Biochemist: The target is a UPF0033 domain-containing protein from Acetobacteraceae: MNDALMPEQHNGTSATALDITAEKCPMTFVRTRLALDVLAPGGLLAVRLMGEEPHRNVSRSARALGHSIVADTPQPDGSVVLTIRKKEASPTPA

The starting antibody Fv, numbered sequentially along each chain, is: VH: EVQLVQSGAEVKKPGSSVKVSCKASGGNFRYNAFSWVRQAPGQGLEWMGAIIPIWGKINYAQKFQGRVTITADESTSTAYMELSSLRSEDTAVYYCARRELDRPLIVYWGQGTLVTVSS VL: NFMLTQPHSVSESPGKTVTISCTRSSGRISNYYVQWYQQRPGSAPTTVIYENTKRPSGVPDRFSGSIDSSSNSASLTISGLKTEDEADYYCQSSESFEPKMVFGGGTKLTVL

Predicted structure:
Amino acid sequence: MNDALMPEQHNGTSATALDITAEKCPMTFVRTRLALDVLAPGGLLAVRLMGEEPHRNVSRSARALGHSIVADTPQPDGSVVLTIRKKEASPTPA
Amino acid sequence: EVQLVQSGAEVKKPGSSVKVSCKASGGNFRYNAFSWVRQAPGQGLEWMGAIIPIWGKINYAQKFQGRVTITADESTSTAYMELSSLRSEDTAVYYCARRELDRPLIVYWGQGTLVTVSS
Amino acid sequence: NFMLTQPHSVSESPGKTVTISCTRSSGRISNYYVQWYQQRPGSAPTTVIYENTKRPSGVPDRFSGSIDSSSNSASLTISGLKTEDEADYYCQSSESFEPKMVFGGGTKLTVL
Repeated sequence: MNDALMPEQHNGTSATALDITAEKCPMTFVRTRLALDVLAPGGLLAVRLMGEEPHRNVSRSARALGHSIVADTPQPDGSVVLTIRKKEASPTPA
Repeated sequence: EVQLVQSGAEVKKPGSSVKVSCKASGGNFRYNAFSWVRQAPGQGLEWMGAIIPIWGKINYAQKFQGRVTITADESTSTAYMELSSLRSEDTAVYYCARRELDRPLIVYWGQGTLVTVSS
Repeated sequence: NFMLTQPHSVSESPGKTVTISCTRSSGRISNYYVQWYQQRPGSAPTTVIYENTKRPSGVPDRFSGSIDSSSNSASLTISGLKTEDEADYYCQSSESFEPKMVFGGGTKLTVL
């Protein structure tokens, strides 16, 4: 049950929010991927994370899955909000 | 209650293959990682590979790449490991180990399957 | 890639306390989770510590886990040692998002 996923605004577009500031590897990846799995193509996921390793790991993992990082926003408390756009669906063959 | 029940002991000749099963009960099979870990007599634990059924993700240890095949059957809640081109040094107890993808990250172990490779 | 290094053996008397170390060769141990497994002779491993410090249901509270970031190590501490604690103990951790398990070499605990 993904009841912890909540909408958050990003440049006037609603994004699903995920807070993994308390997580360690591999949970940072696991929770991020599960959230991306249920997201519609082109949708936004805003991931709040803490630390250099989660930042690098989540960024690399999202790109490896074919998604894009559209924002990387430092926060006053030292966390980072990483905004990920889920890849678009593959074109339907003609 | 989470349980893992493995297939019985096997005696194999060099050059043959073995396929070990691991039937899981309890929990949600798709949302687990299943690892295969072997232990040669008097030796430590050696990771062979794993499968995550919901993502279709399969990883093998480099040592076993090309000889090991790990699969999962969601309809029977059973994970499998097949090891081919058996050698005497493959004699070991083969364990399956399962973990939920999400918390709690408790690993549960099967009872082990002894595979003996002898001529 | 990384290794986990454990002492080959430790021993202590019944009623006393023993600590088994597990040192990670690369990457900060505090960025990952460490599990500990007990394996009695002829038996499958069982989990005694998960997520660095937590005990599964049924594991006595005399088993505890800890992390020391300065030495990049994890420790399993067993207080009030009983003869039934005599077993091999393995630490285990992971790296990255791969479902790989990396085991320490194991420690034989003898209760004298």

Structural biologist: Every structure here is a computed model of the complex, so the binding outcomes are predictions rather than measurements.

Biochemist: With H: and L: marking the binder's heavy and light chains, and target residues left unprefixed, what does H:W55->M do in CDR-H2?

Structural biologist: It ranks far lower than the start. The tryptophan lies against F29, V30, R33 and L34 on a target helix and hydrogen-bonds to D37. With methionine, the binder cannot be placed reliably. Presumably a thin, flexible chain covers that patch less well than a broad ring.

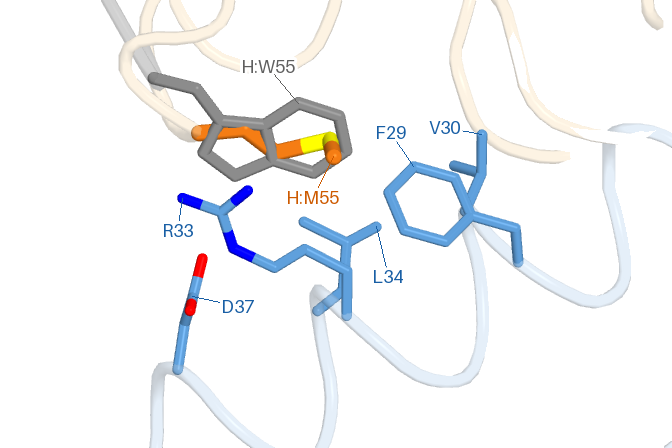
H:W55->M beside F29, V30, R33, L34 and D37, with the old side chain gray, the new one orange and target residues blue. In every panel, a dashed line is a polar contact in that particular model; the discussion ignores those that don't recur across predictions.

Biochemist: What about L:Y32->L with L:Y33->K, in CDR-L1?

Structural biologist: The modelled interface deteriorates sharply. In the start, L:Y32 rests on C25, while L:Y33 hydrogen-bonds to E23 and lies against K24 and M27. The variant has no dependable binding geometry. Losing the rings may leave this target loop unsupported, but the two effects can't be separated.

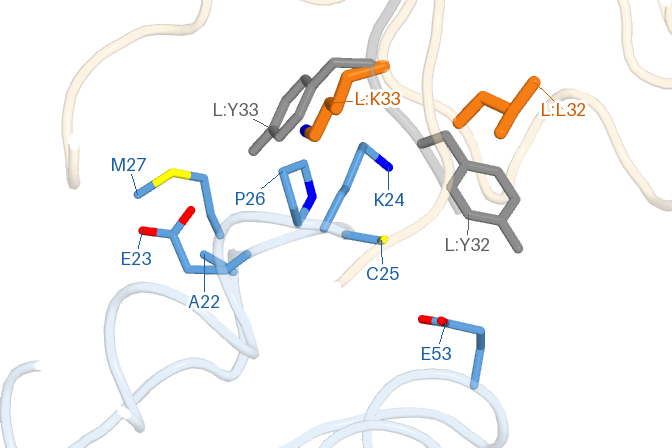
L:Y32->L and L:Y33->K overlaid on the earlier design's pose, with A22 through M27 and E53.

Biochemist: How does H:R103->Y fare in CDR-H3?

Structural biologist: It is predicted to be neutral, so the start remains the best design so far. Arginine's salt bridge to E23 gives way to a hydrogen bond, and the ring packs against E23 and M27, while H:D102 loses its contact with M27. The gains and losses may simply cancel.

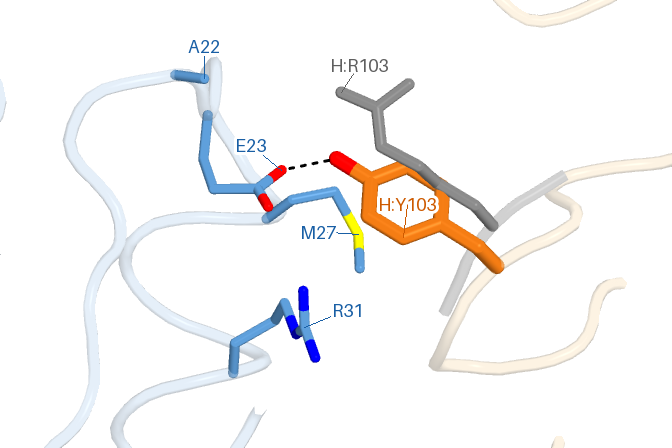
H:R103->Y with A22, E23, M27 and R31.

Biochemist: And H:L105->Y, in the same loop?

Structural biologist: That ranks higher and is carried forward. Leucine contacts only M27, whereas tyrosine reaches P26 too. Aromatic rings often stack well on proline, which may explain the gain. Elsewhere, L:S94 meets P26, L:Y33 gains a backbone-to-backbone hydrogen bond with C25, and H:D102 shifts from M27 to L34.

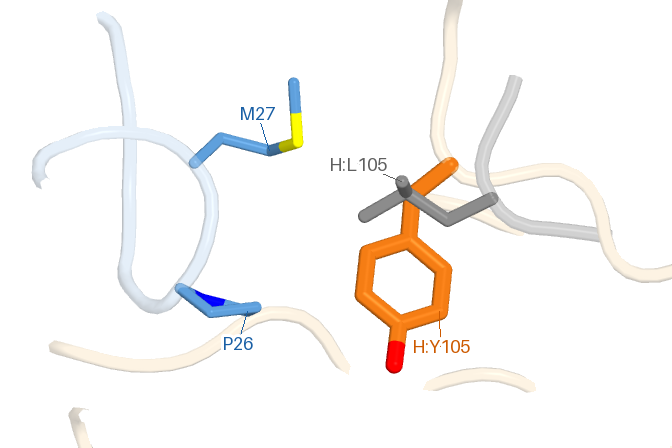
H:L105->Y next to P26 and M27.

Biochemist: On that background, what happens with H:W55->F?

Structural biologist: The ranking hardly moves, and tryptophan stays. Phenylalanine keeps the packing against R33 and L34 and makes a backbone hydrogen bond with R33, but gives up F29, V30 and the bond to D37. H:D102 also leaves L34. Set beside methionine, this suggests that an aromatic ring matters more than the D37 bond.

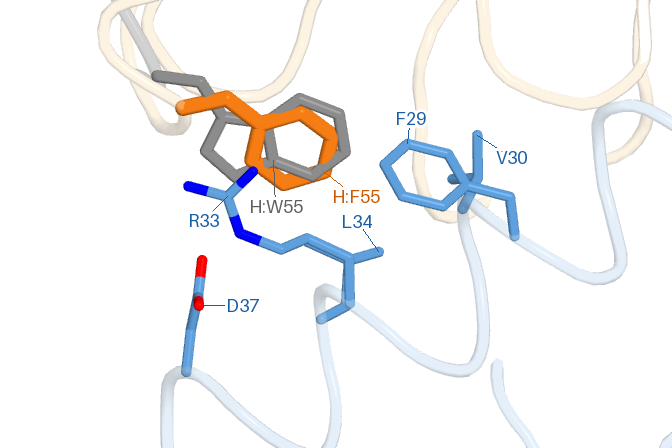
H:W55->F with F29, V30, R33, L34 and D37.

Biochemist: Suppose H:R103->G is paired with L:K100->G in CDR-L3.

Structural biologist: The modelled interface improves, and both glycines join the best design so far. By this stage H:R103 only grazes M27, as does its replacement, and L:100 has no lasting target contact either way. L:Y33 gains a hydrogen bond to the K24 backbone, although L:E51 ends up near the like-charged E23 and H:D102 loses L34. These contacts don't clearly explain the gain. Removing long, little-used side chains might let the loops settle, but neither substitution can be credited alone.

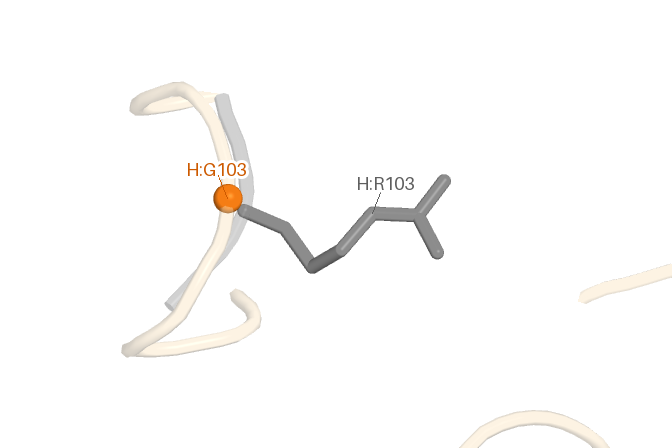
The site of H:R103->G.

Biochemist: What comes of combining H:W55->M, L:Y32->I and, in CDR-L3, L:E98->K?

Structural biologist: The set is predicted to be strongly deleterious. Beforehand, H:W55 covers its helical patch, L:Y32 lies against C25 and E53 and hydrogen-bonds to the latter, and L:E98 just brushes P26. Afterwards there is no trustworthy arrangement to inspect. The methionine is a plausible cause, given its effect alone, though the others may contribute.

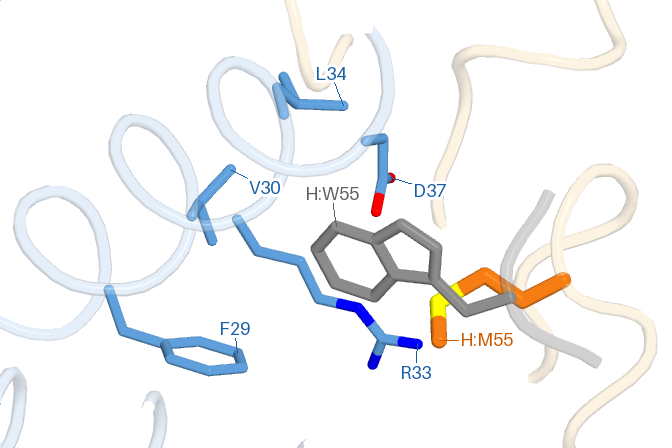
H:W55->M superimposed on the earlier design's pose, with F29, V30, R33, L34 and D37.

Biochemist: How about H:K57->E in CDR-H2, L:R28->S in CDR-L1 and L:E95->D in CDR-L3?

Structural biologist: That design ranks about level and is not kept. H:E57 forms a salt bridge with R33, where lysine had no persistent contact. L:28 engages the target in neither form, and shortening L:E95 removes its faint touch on C25 and P26. An exposed salt bridge may add little, since water competes for both charges.

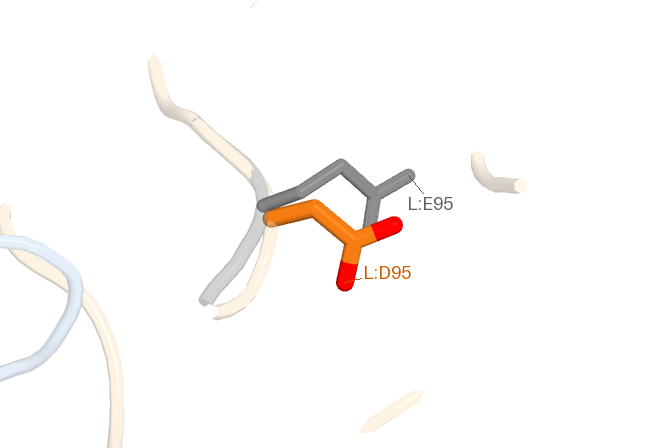
The site of L:E95->D.

Biochemist: Take one substitution in each light-chain CDR: L:N31->D, L:N52->D and L:F97->Q.

Structural biologist: Together they are predicted to be beneficial, and all three are carried forward. L:D31 keeps asparagine's backbone hydrogen bond with C25 and its packing against E53. L:D52 turns a marginal contact with K24 into a salt bridge. L:Q97 trades packing against F29 for hydrogen bonds to N57 and S61. L:S96 also gains a backbone hydrogen bond with N57, while L:Y32 loses its bond to E53. Better matching of charged and polar groups is a reasonable inference, though no single substitution is isolated here.

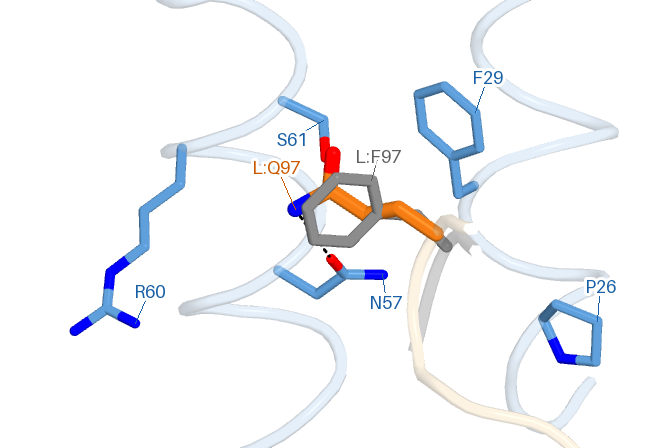
L:F97->Q among P26, F29, N57, R60 and S61.

Biochemist: What do L:D31->G and L:Y33->N do together?

Structural biologist: The design ranks lower. Both positions keep their backbone bonds with C25, but glycine loses the packing against E53, and asparagine loses tyrosine's contacts with E23, K24 and M27. Farther off, H:W55 leaves F29, and L:S96 and L:Q97 lose their bonds to N57. Backbone pairing apparently needs side-chain support.

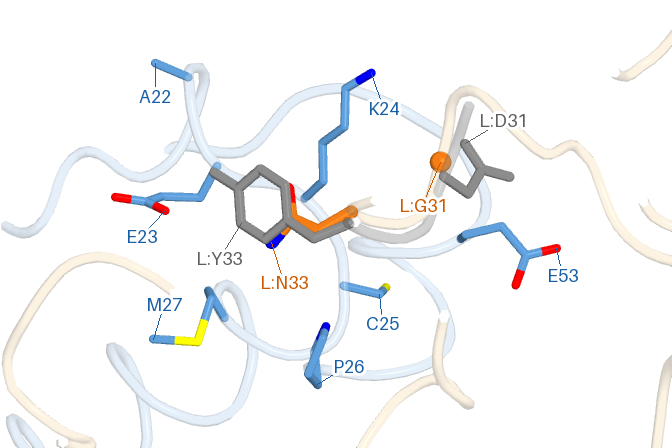
L:D31->G and L:Y33->N with A22 through M27 and E53.

Biochemist: And H:W55->E with L:Y33->D and L:Q97->L?

Structural biologist: The modelled interface deteriorates severely, leaving no credible placement of the binder. The substitutions remove the ring on the helix, the ring over E23, K24 and M27, and the amide that bonds to N57 and S61. Carboxylates probably suit neither ring site, since each combines nonpolar surface with a nearby acid, D37 or E23. Each substitution's share is unknown.

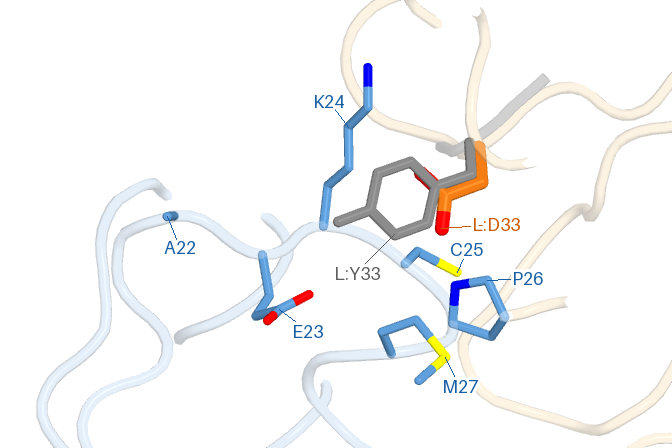
L:Y33->D beside A22, E23, K24, C25, P26 and M27.

Biochemist: What does L:Y33->D do alone?

Structural biologist: It is predicted to be deleterious, though less so than the triple substitution. Aspartate retains the backbone bond with C25 but loses the packing against E23, K24 and M27, along with the hydrogen bonds to E23 and the K24 backbone. L:E51 no longer sits close to E23, yet any relief from repulsion seems insufficient. This isolates the tyrosine as important in the model.

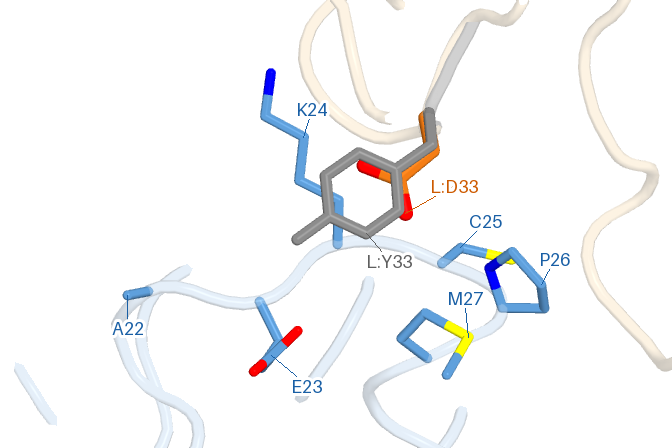
L:Y33->D with the target stretch from A22 to M27.

Biochemist: Consider H:D102->I in CDR-H3, L:S30->M in CDR-L1 and L:S96->G in CDR-L3.

Structural biologist: The predicted effect is neutral, and none is adopted. H:102 only skims the target with either side chain. L:30 bonds to K24 through its backbone, which methionine also does. L:S96 had packed against N57 and hydrogen-bonded to it and E53, whereas glycine merely brushes C25 and N57. The contacts don't explain why that loss goes unpenalized.

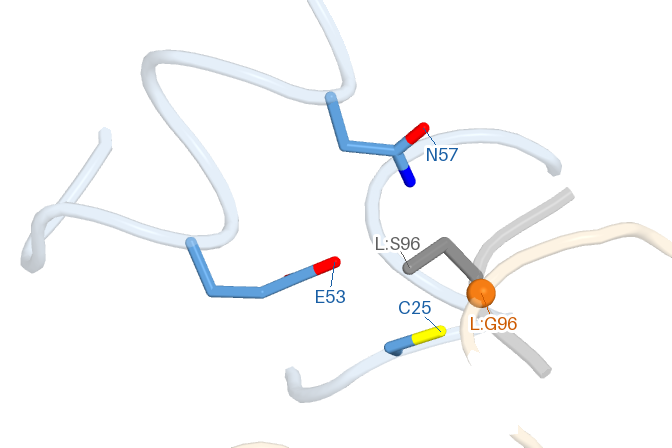
L:S96->G near C25, E53 and N57.

Biochemist: What about H:P104->Q in CDR-H3?

Structural biologist: It ranks about the same, so proline stays. Proline scarcely reaches R31 and glutamine makes no consistent contact, so little seems to depend on this side chain.

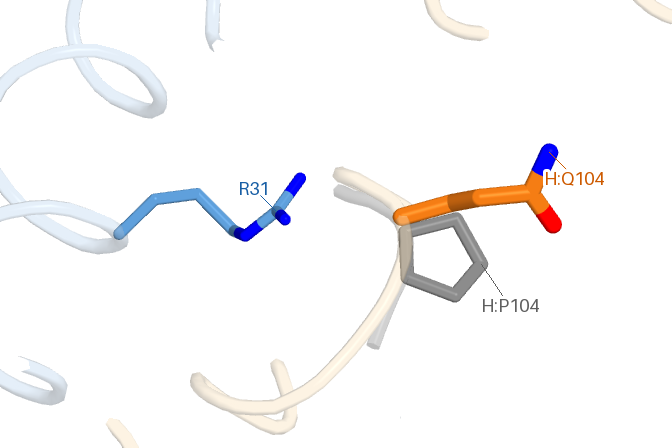
H:P104->Q with R31.

Biochemist: How does the reversion L:Q97->F compare?

Structural biologist: It is predicted to be neutral, and glutamine is retained. The hydrogen bonds to N57 and S61 disappear, as does the backbone bond between L:S96 and N57, and phenylalanine finds no stable contact. So glutamine's bonds look dispensable. The earlier gain may owe more to L:D31 or L:D52, though neither is tested alone.

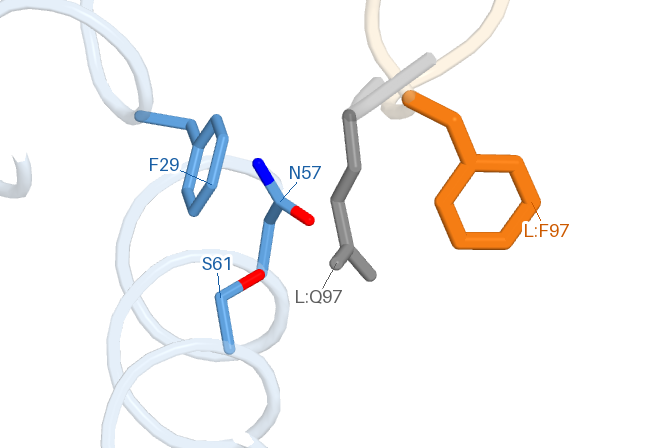
L:Q97->F with F29, N57 and S61.

Biochemist: And L:Y32->F in CDR-L1?

Structural biologist: The modelled interface holds steady, and tyrosine stays. Either ring lies against C25 and E53. The hydroxyl makes no hydrogen bond to the target in this background, which probably explains why it can be spared.

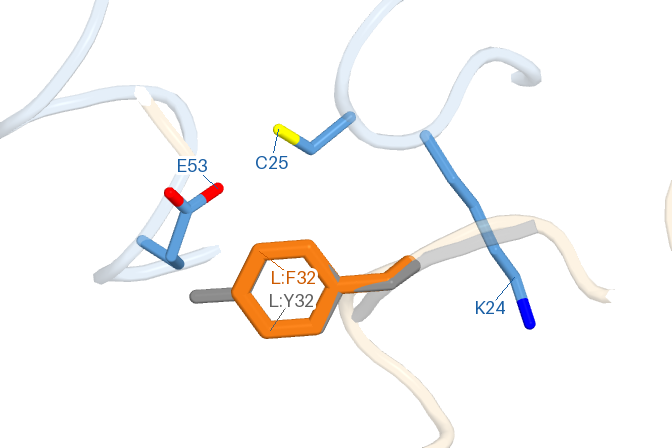
L:Y32->F beside K24, C25 and E53.

Biochemist: Which design is best overall?

Structural biologist: The one carrying H:R103->G, H:L105->Y, L:N31->D, L:N52->D, L:F97->Q and L:K100->G. It ranks far higher than the start, and its interface is predicted with confidence. Its sequence is: VH: EVQLVQSGAEVKKPGSSVKVSCKASGGNFRYNAFSWVRQAPGQGLEWMGAIIPIWGKINYAQKFQGRVTITADESTSTAYMELSSLRSEDTAVYYCARRELDGPYIVYWGQGTLVTVSS VL: NFMLTQPHSVSESPGKTVTISCTRSSGRISDYYVQWYQQRPGSAPTTVIYEDTKRPSGVPDRFSGSIDSSSNSASLTISGLKTEDEADYYCQSSESQEPGMVFGGGTKLTVL

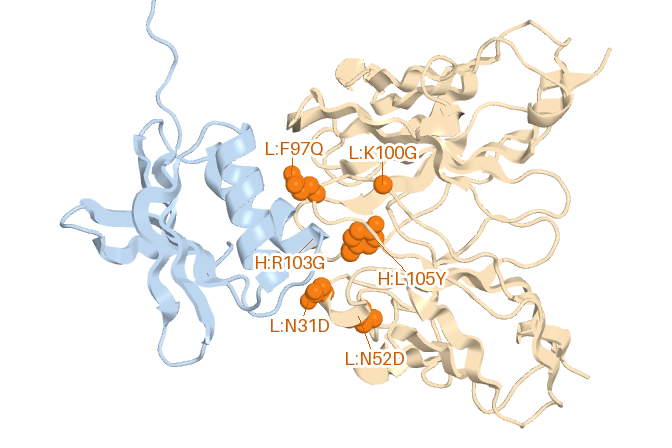
The whole final complex, with the target pale blue, the binder pale orange and side chains that differ from the start as orange spheres.

Biochemist: So what does this target want from a binder?

Structural biologist: The predictions favor aromatic rings on the stretch from E23 to L34. H:55 covers the helix around R33 and L34, with tryptophan or phenylalanine serving about equally. Tyrosine at L:33 combines packing and hydrogen bonding around E23, K24 and M27, and tyrosine at H:105 spans P26 and M27. At L:32, either tyrosine or phenylalanine fits against C25 and E53; aliphatic replacements appear only in combinations, both ranking far lower.

Around those rings, the favored design has CDR-L1 backbone bonds to K24 and C25, and backbone bonds from H:L101 and H:G103 to R31. Glycines at H:103 and L:100 are favored as a pair. Aspartates at L:31 and L:52, the latter facing K24, are favored as part of a group, while L:97 accepts glutamine or phenylalanine.

The predictions argue against methionine at H:55 and aspartate at L:33, and, less directly, against other charged or small polar replacements for those rings. They also caution against counting on every added salt bridge or hydrogen bond: keeping the aromatic contacts comes first.